# Mutating a nanobody against baseplate assembly protein GpW

The target is the prophage baseplate assembly protein GpW from Enterobacterales.

Target sequence: MSTGYTGMNHAGYGTLTDIDHLNQSITDIILTPEGSRVMRREYGSNLPALLDSPANEITRLRCMSAAVIAITRWEPRVAINSVDLTWRNNGSAVLSMSYLIVSTMQSASISVDIQGGKDADN

Starting nanobody, numbered sequentially along the chain: QVQLVETGGGLVQAGGSLRLSCVASGGLSSNTVVGWFRQAPGKERDFVAGINGLNDGAYYQDSVKGRFTISRDNAKNTVYLQMNSLKPEDTAVYYCKAVRLNVFKIGPPKEVWGRGTLVTVSS

Here is the predicted structure of the unmutated complex.
Amino acid sequence: MSTGYTGMNHAGYGTLTDIDHLNQSITDIILTPEGSRVMRREYGSNLPALLDSPANEITRLRCMSAAVIAITRWEPRVAINSVDLTWRNNGSAVLSMSYLIVSTMQSASISVDIQGGKDADN
Amino acid sequence: QVQLVETGGGLVQAGGSLRLSCVASGGLSSNTVVGWFRQAPGKERDFVAGINGLNDGAYYQDSVKGRFTISRDNAKNTVYLQMNSLKPEDTAVYYCKAVRLNVFKIGPPKEVWGRGTLVTVSS
Repeated sequence: MSTGYTGMNHAGYGTLTDIDHLNQSITDIILTPEGSRVMRREYGSNLPALLDSPANEITRLRCMSAAVIAITRWEPRVAINSVDLTWRNNGSAVLSMSYLIVSTMQSASISVDIQGGKDADN
Repeated sequence: QVQLVETGGGLVQAGGSLRLSCVASGGLSSNTVVGWFRQAPGKERDFVAGINGLNDGAYYQDSVKGRFTISRDNAKNTVYLQMNSLKPEDTAVYYCKAVRLNVFKIGPPKEVWGRGTLVTVSS
């Protein structure tokens, strides 16, 4: 049960699923560059910065490792089962993950589009 | 294959304590999440507590927080559930579940359940 977004004292709202809240958190961690928050400089991941590197296998492995490190550190409610990164032509990438929700031991998955800092038109 | 065997169940009076053990015959790696579930008569199997092997992070259902403690002994390939201040509503068959994660390999996680151990808490 998500205590931050459910059990709402708000009239008329249904309960958001725990998976939606987990996926929002995972997405935020991945897309937030480390050092970009004033009061929590370690929060986030190194993926945005790594996408400035050439799209090769070494960078791919570094991005996958960075995702595992960041999610393990900042989202303790999930345990990552698998991670895969696929390059796109424009310097962006798709990060695909499957994970276990620790409190239910059920599996879930997410795909995150990660922009590498260039416009798609280049 | 990993096989799980639960022990430690039994009959206990309200307010008492029991310690359940879950022994994994195939070993427990740091990539394995272990949890306890329980099923009371006429109800669905519910999560009780879980432990992540990577960081020893523990999660508990709200109704057992402060009374139950999950722990892991990697040398013995065993996960324990210490149950204190037991109540009649804790009466159930308790099951151990292990899920082994792949991390960088593609594929579904490997799940296994134990056979269960009965805990009866009398008033």

Every structure and outcome here comes from computer prediction, with nothing measured in a lab.

## Gly57Ser and Tyr59Gly

True or false: Gly57Ser with Tyr59Gly strengthens predicted binding. True, it improves, and this becomes the baseline.

In the binder's CDR2 loop, Tyr59 hydrogen-bonds to the backbone of target Pro76 and rests against target Arg77 and Val102. Glycine gives up most of that, but Ser57 takes over the bond and nestles against the proline. Binder Phe47, Leu54 and Leu101 also gain contacts, so shedding the bulky ring may let the surfaces fit together better.

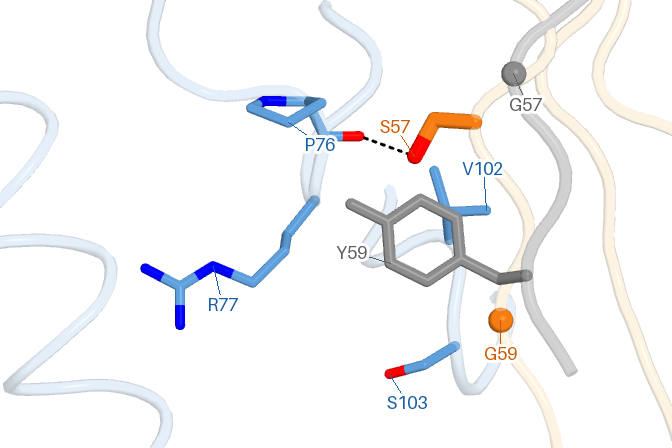
Tyr59Gly and Gly57Ser, with old side chains gray, new ones orange, and target Pro76, Arg77, Val102 and Ser103 blue. Each close-up shows one of several predicted models, with close polar atoms joined by dashes; the text follows the consensus of the predictions, so the two can differ.

## Leu54Val and Gly107Arg

Is the Leu54Val, Gly107Arg variant predicted to bind worse than the baseline? Yes, far worse.

The shorter valine only grazes target Thr72, where leucine sits snugly. In CDR3, Arg107 loses glycine's backbone hydrogen bond to target Asn81, and binder Asn102 loses some of its bonding there too. Glycine may allow a loop shape that arginine resists.

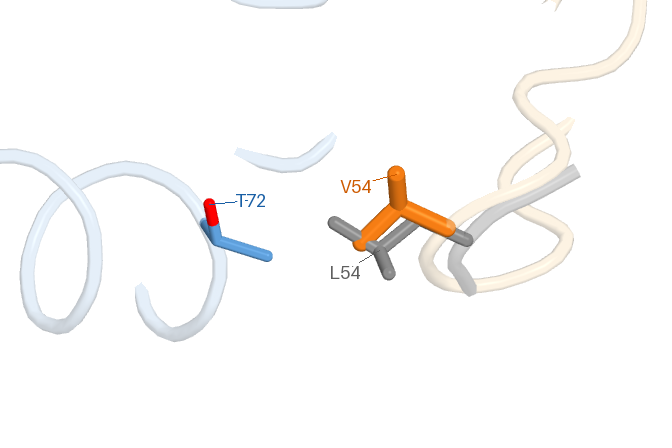
Leu54Val beside target Thr72.

## Val33Lys and Phe104Tyr

Is predicted binding enhanced by Val33Lys with Phe104Tyr? No, it is greatly diminished.

Binder Val33 lies against target Leu100 and Met105, while binder Phe104 covers target Met64, Ser65, Val68 and Val83. The variant cannot be placed reliably, so its contacts are unknown. Bringing a charge and a hydroxyl into largely greasy patches is a plausible cost.

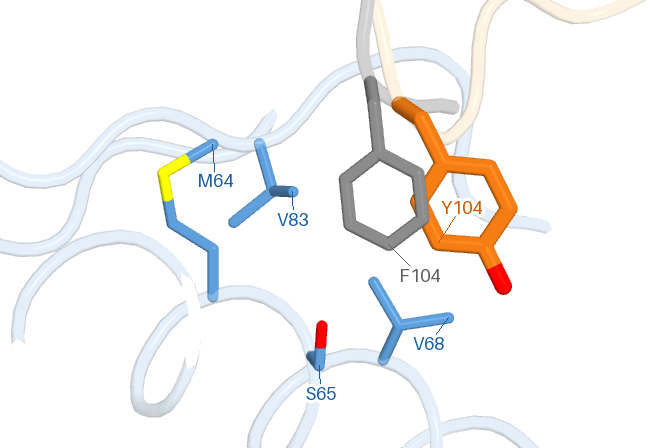
Phe104Tyr laid onto the earlier design's pose, with target Met64, Ser65, Val68 and Val83.

## Ile51Val and Ala58Gly

Do Ile51Val and Ala58Gly render the binder less effective? Yes, it is predicted to bind less well.

Both positions just brush target Val102, before and after. Binder Asn52 gains contact with that valine, while binder Leu101 leaves target Leu100. These shifts do not clearly explain the decline.

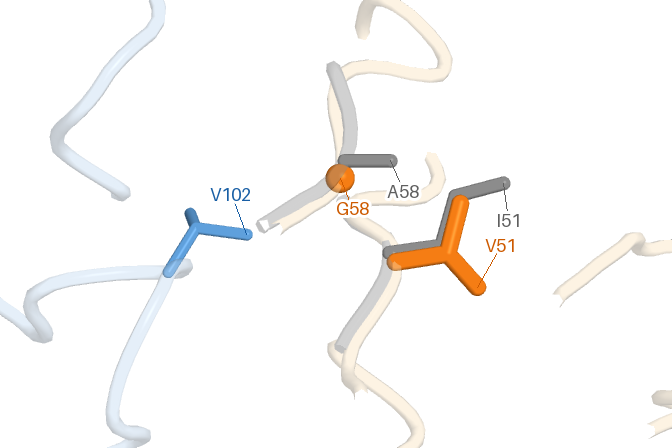
Ile51Val and Ala58Gly near target Val102.

## Leu54Arg and Ala58Thr

True or false: Leu54Arg with Ala58Thr strengthens modelled binding. True, and both mutations carry forward.

Arginine's long stem keeps leucine's contact with target Thr72, and the residue adds a hydrogen bond to the backbone of target Ile80. Thr58, like alanine, hardly meets the target. The new bond is the likelier source of the gain, apparently outweighing packing lost by binder Leu101 and Val103, though neither mutation is tested alone.

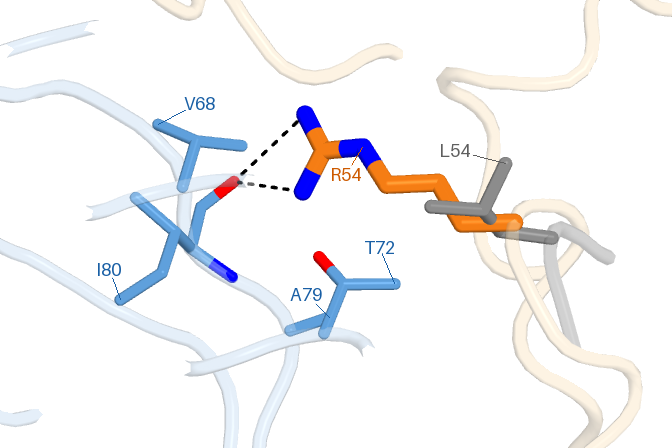
Leu54Arg among target Val68, Thr72, Ala79 and Ile80.

## Arg54Asn and Pro109Arg

Is the Arg54Asn, Pro109Arg variant a poorer binder than the baseline? Yes, much poorer in the prediction.

Asn54 has no lasting contact, probably being too short to reach target Thr72 and Ile80. Arg109 stays against target Asn81 and adds a hydrogen bond to target Ser107, but binder Asn102 and Gly107 lose backbone bonds to that asparagine. A new bond evidently need not repay losses elsewhere.

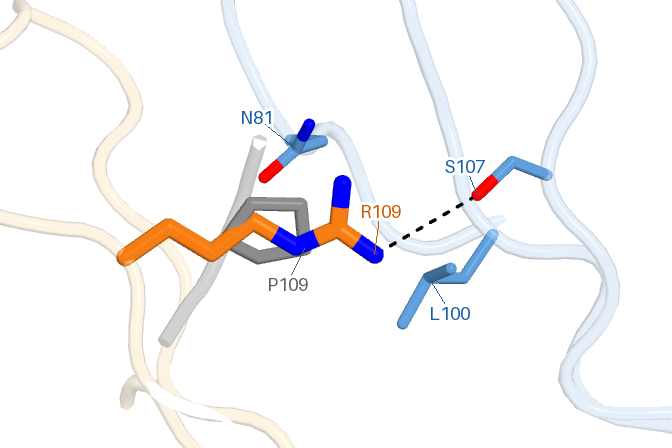
Pro109Arg with target Asn81, Leu100 and Ser107.

## Asn102Thr and Phe104Asn

Is computed binding enhanced by Asn102Thr with Phe104Asn? No, it is diminished.

Small, polar Asn104 only skims the target, whereas phenylalanine presses on target Met64, Ser65 and Val83. Thr102 still hydrogen-bonds to target Asn81, but their backbone-to-backbone pairing disappears, as does that of binder Val103 with target Val83. The ring may help hold CDR3 along this strand.

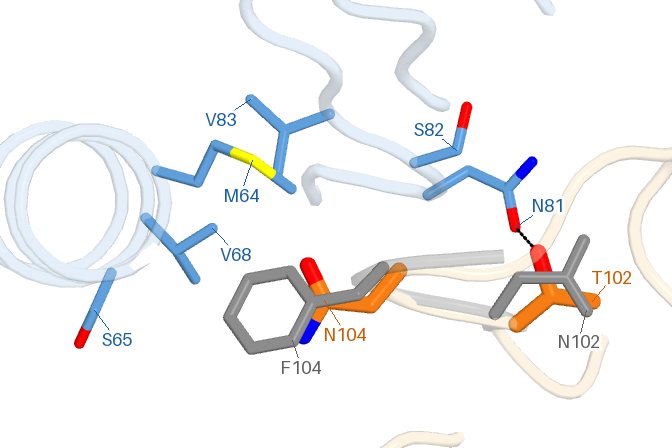
Phe104Asn and Asn102Thr with target Met64, Ser65, Asn81 and Val83.

## Val99Leu and Val103Ser

Do Val99Leu and Val103Ser make the binder less effective? No, it is predicted to be more effective, and becomes the baseline.

Leu99 offers a larger hydrophobic group to the same target residues, Leu100 and Met105. Binder Ser103 keeps valine's backbone pairing with target Asn81 and Val83. The gains appear nearby: binder Leu101 returns to target Leu100, and the backbones of binder Lys105 and Gly107 bond to target Ser82. This suggests that the whole loop settles more favorably.

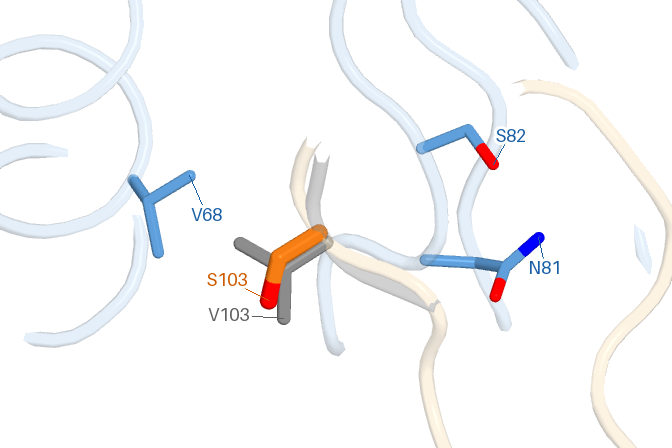
Val103Ser near target Val68, Asn81 and Ser82.

## Asn102Gln and Lys105Asn

Is the Asn102Gln, Lys105Asn variant expected to bind worse? No, it is comparable, and the baseline stays.

Gln102 loses a side-chain bond to target Asn81 but keeps the backbone bonds, and Asn105 retains the backbone bond to target Ser82. Binder Phe104 gains target Leu61 as binder Ile106 leaves target Asp84. Working mainly through the backbone may be why these positions accept the swaps.

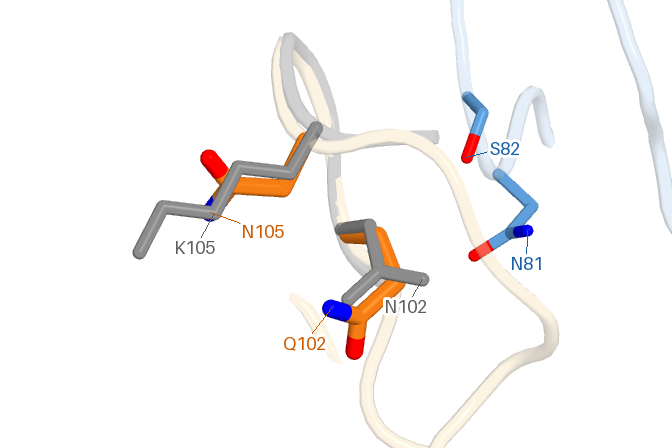
Asn102Gln and Lys105Asn beside target Asn81 and Ser82.

## Asn102Pro and Ile106Asn

Do Asn102Pro and Ile106Asn enhance predicted binding? No, it falls sharply.

No trustworthy arrangement of the complex emerges. In the baseline, binder Asn102 pairs with target Asn81, and binder Ile106 leans on target Asp84. Proline has no backbone amide hydrogen and restricts the chain's shape, so it may spoil the pairing, while Asn106 may weaken the packing.

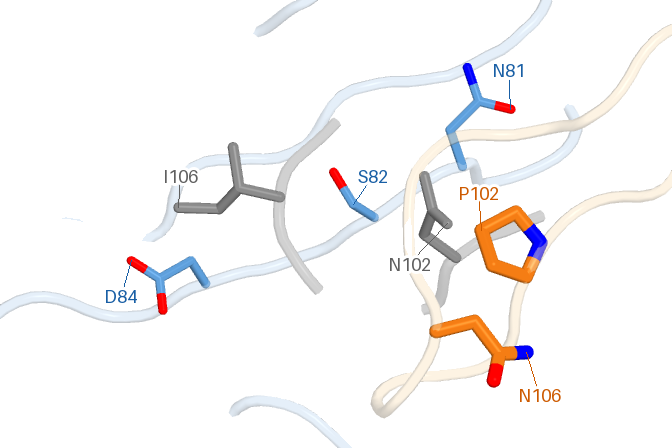
Asn102Pro and Ile106Asn with target Asn81, Ser82 and Asp84.

## Gly35Trp and Asn55Val

Do Gly35Trp and Asn55Val leave the binder less effective? Yes, predicted binding is far weaker.

The variant's placement is uncertain, so we reason from the baseline. Binder Gly35 lies at the edge of target Met105, where tryptophan may not fit. Binder Asn55 hydrogen-bonds to the backbone of target Thr72, which valine's side chain cannot do.

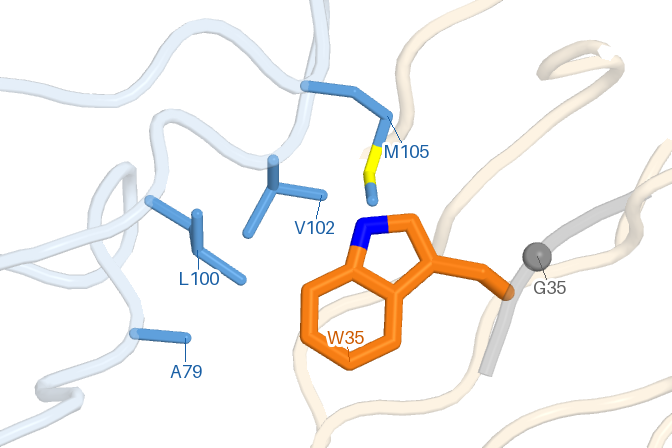
Gly35Trp with target Ala79, Leu100, Val102 and Met105.

## Arg54Ile and Phe104Tyr

True or false: Arg54Ile with Phe104Tyr strengthens computed binding. False; it gets much weaker.

Ile54 loses the bond to target Ile80 and scarcely reaches target Thr72, against which binder Asn55 also stops packing. Tyr104 keeps phenylalanine's partners, although binder Gly107 loses its bond to target Ser82. The contacts point toward position 54, but tyrosine also features in an earlier steep drop and cannot be cleared.

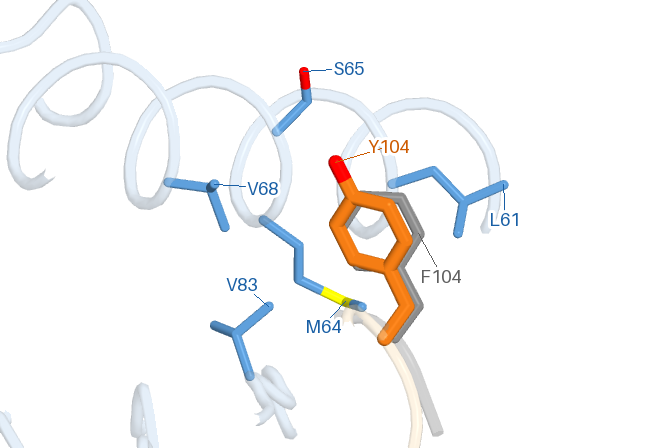
Phe104Tyr among target Leu61, Met64, Ser65, Val68 and Val83.

## Leu99Val and Ile106Ser

Is the Leu99Val, Ile106Ser variant predicted to bind worse than the baseline? Yes, worse.

Val99 still meets target Leu100 and Met105, but Ser106 gives up isoleucine's contact with target Asp84. Binder Asn102 loses its side-chain bond to target Asn81, and binder Lys105 and Gly107 let go of target Ser82. Either smaller side chain could leave the loop less well supported.

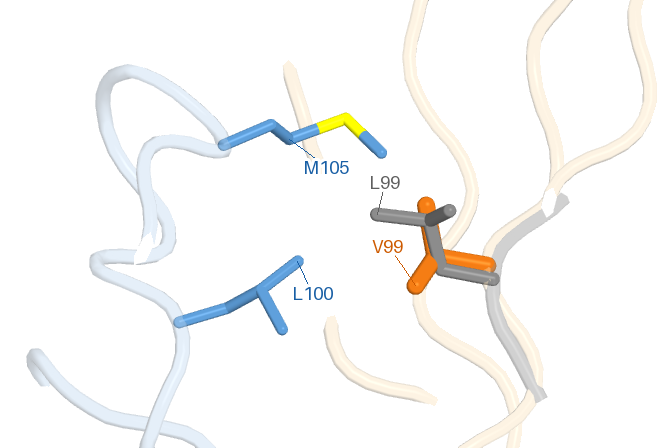
Leu99Val beside target Leu100 and Met105.

## Ser103Val and Ile106Gly

Is modelled binding enhanced by Ser103Val with Ile106Gly? No, it is reduced.

Val103 preserves the backbone pairing, but Gly106 leaves target Asp84, and the same bonds to target Asn81 and Ser82 vanish as in the previous round. Both rounds remove Ile106, suggesting that it braces the loop. Each also undoes half of an earlier successful pair, however, which could explain the losses too.

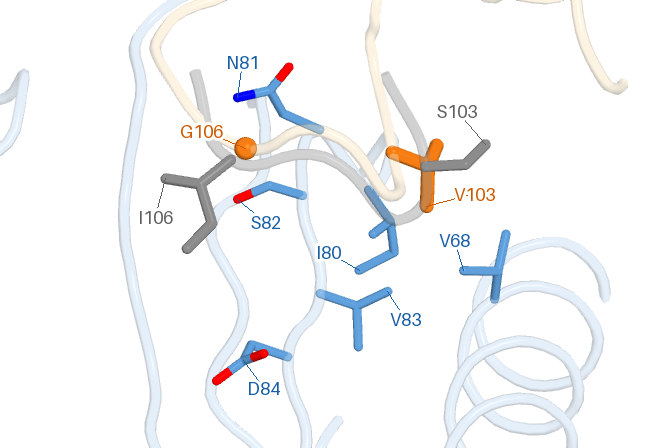
Ser103Val and Ile106Gly along target Ile80 to Asp84.

## Asn55Gly and Gly107Arg

Do Asn55Gly and Gly107Arg render the binder less effective? Yes, predicted binding drops steeply.

There is no dependable structure to inspect. Gly55 lacks the side chain that bonds to target Thr72, and arginine replaces a glycine whose backbone engages target Asn81 and Ser82. Gly107Arg again accompanies a large loss, consistent with a need for glycine's flexibility.

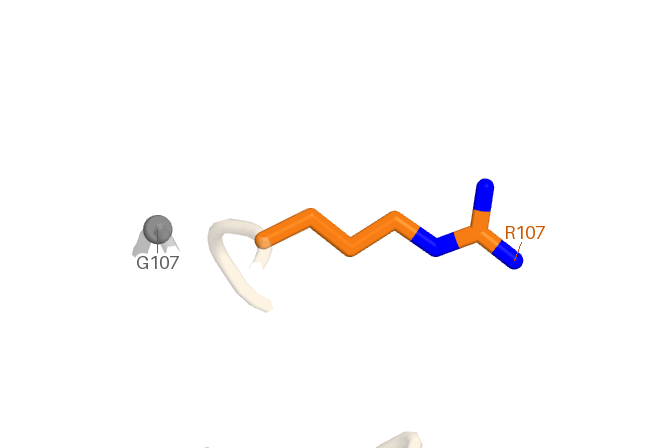
Gly107Arg, with no target residue close enough to be drawn.

## Ile51Val and Leu99Phe

True or false: Ile51Val with Leu99Phe strengthens predicted binding. False; it is essentially unchanged, and the baseline stands.

Position 51 remains peripheral. Phe99 contacts target Leu100 and Met105 as leucine does, but binder Leu101 and Lys97 lose their respective contacts with those residues. The larger ring may simply take surface from its neighbors.

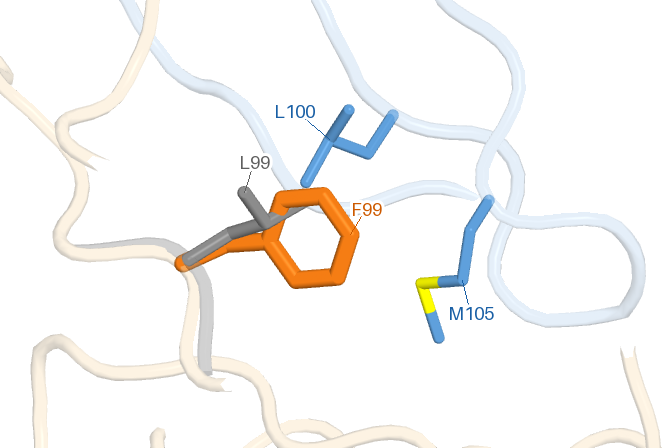
Leu99Phe beside target Leu100 and Met105.

## Gly59Arg and Ser103Ala

Is the Gly59Arg, Ser103Ala variant expected to bind worse than the baseline? Yes, far worse.

Ala103 keeps the backbone pairing. Arg59 spreads over target Pro76, Arg77, Val102 and Ser103, where glycine makes little contact. Yet binder Ser57 loses its hold on target Pro76, and binder Phe47 leaves target Met105. Those are gains from the first round, so bulk at position 59 may displace more useful interactions.

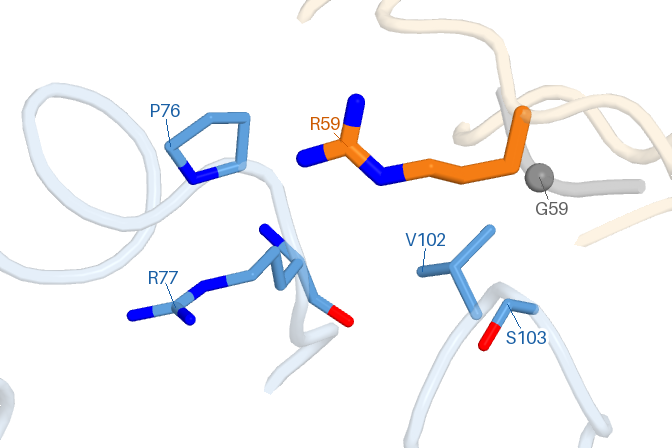
Gly59Arg with target Pro76, Arg77, Val102 and Ser103.

## The resulting design

The best design carries Leu54Arg, Gly57Ser, Ala58Thr, Tyr59Gly, Val99Leu and Val103Ser. It is predicted to bind far better than the starting nanobody, with a confidently modelled interface.

Its sequence: QVQLVETGGGLVQAGGSLRLSCVASGGLSSNTVVGWFRQAPGKERDFVAGINGRNDSTGYQDSVKGRFTISRDNAKNTVYLQMNSLKPEDTAVYYCKALRLNSFKIGPPKEVWGRGTLVTVSS

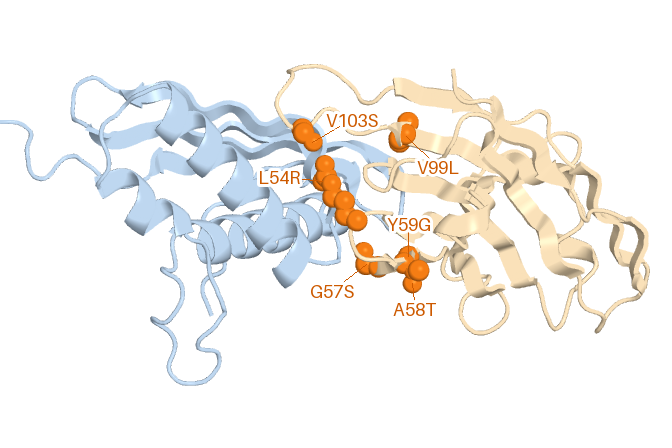
The whole final complex, with the target pale blue, the binder pale orange, and side chains that differ from the start as orange spheres.

What, then, does GpW want from a binder? Every mutation comes paired with another, so preferences at single positions are inferences.

The predictions favor a CDR3 whose backbone, at positions 102, 103, 105 and 107, hydrogen-bonds along target Asn81 to Val83. Asparagine or glutamine suits binder position 102, and small, polar serine suits 103, with a bulky isoleucine at 106 and a flexible glycine at 107.

They also favor hydrophobic cover on either side: binder Phe104 against target Met64 and Val83, and binder Val33, Phe37, Phe47, Leu99 and Leu101 around the patch formed by target Leu100 and Met105. In CDR2, they favor polar side chains that reach the target's backbone, with binder Arg54 bonding to Ile80, Asn55 to Thr72 and Ser57 to Pro76, while Gly59 leaves room.

The predictions argue against charge at binder position 33, bulk at 35 or 59, proline at 102, more polar replacements for Phe104, and giving up Arg54, Asn55, Ile106 or Gly107.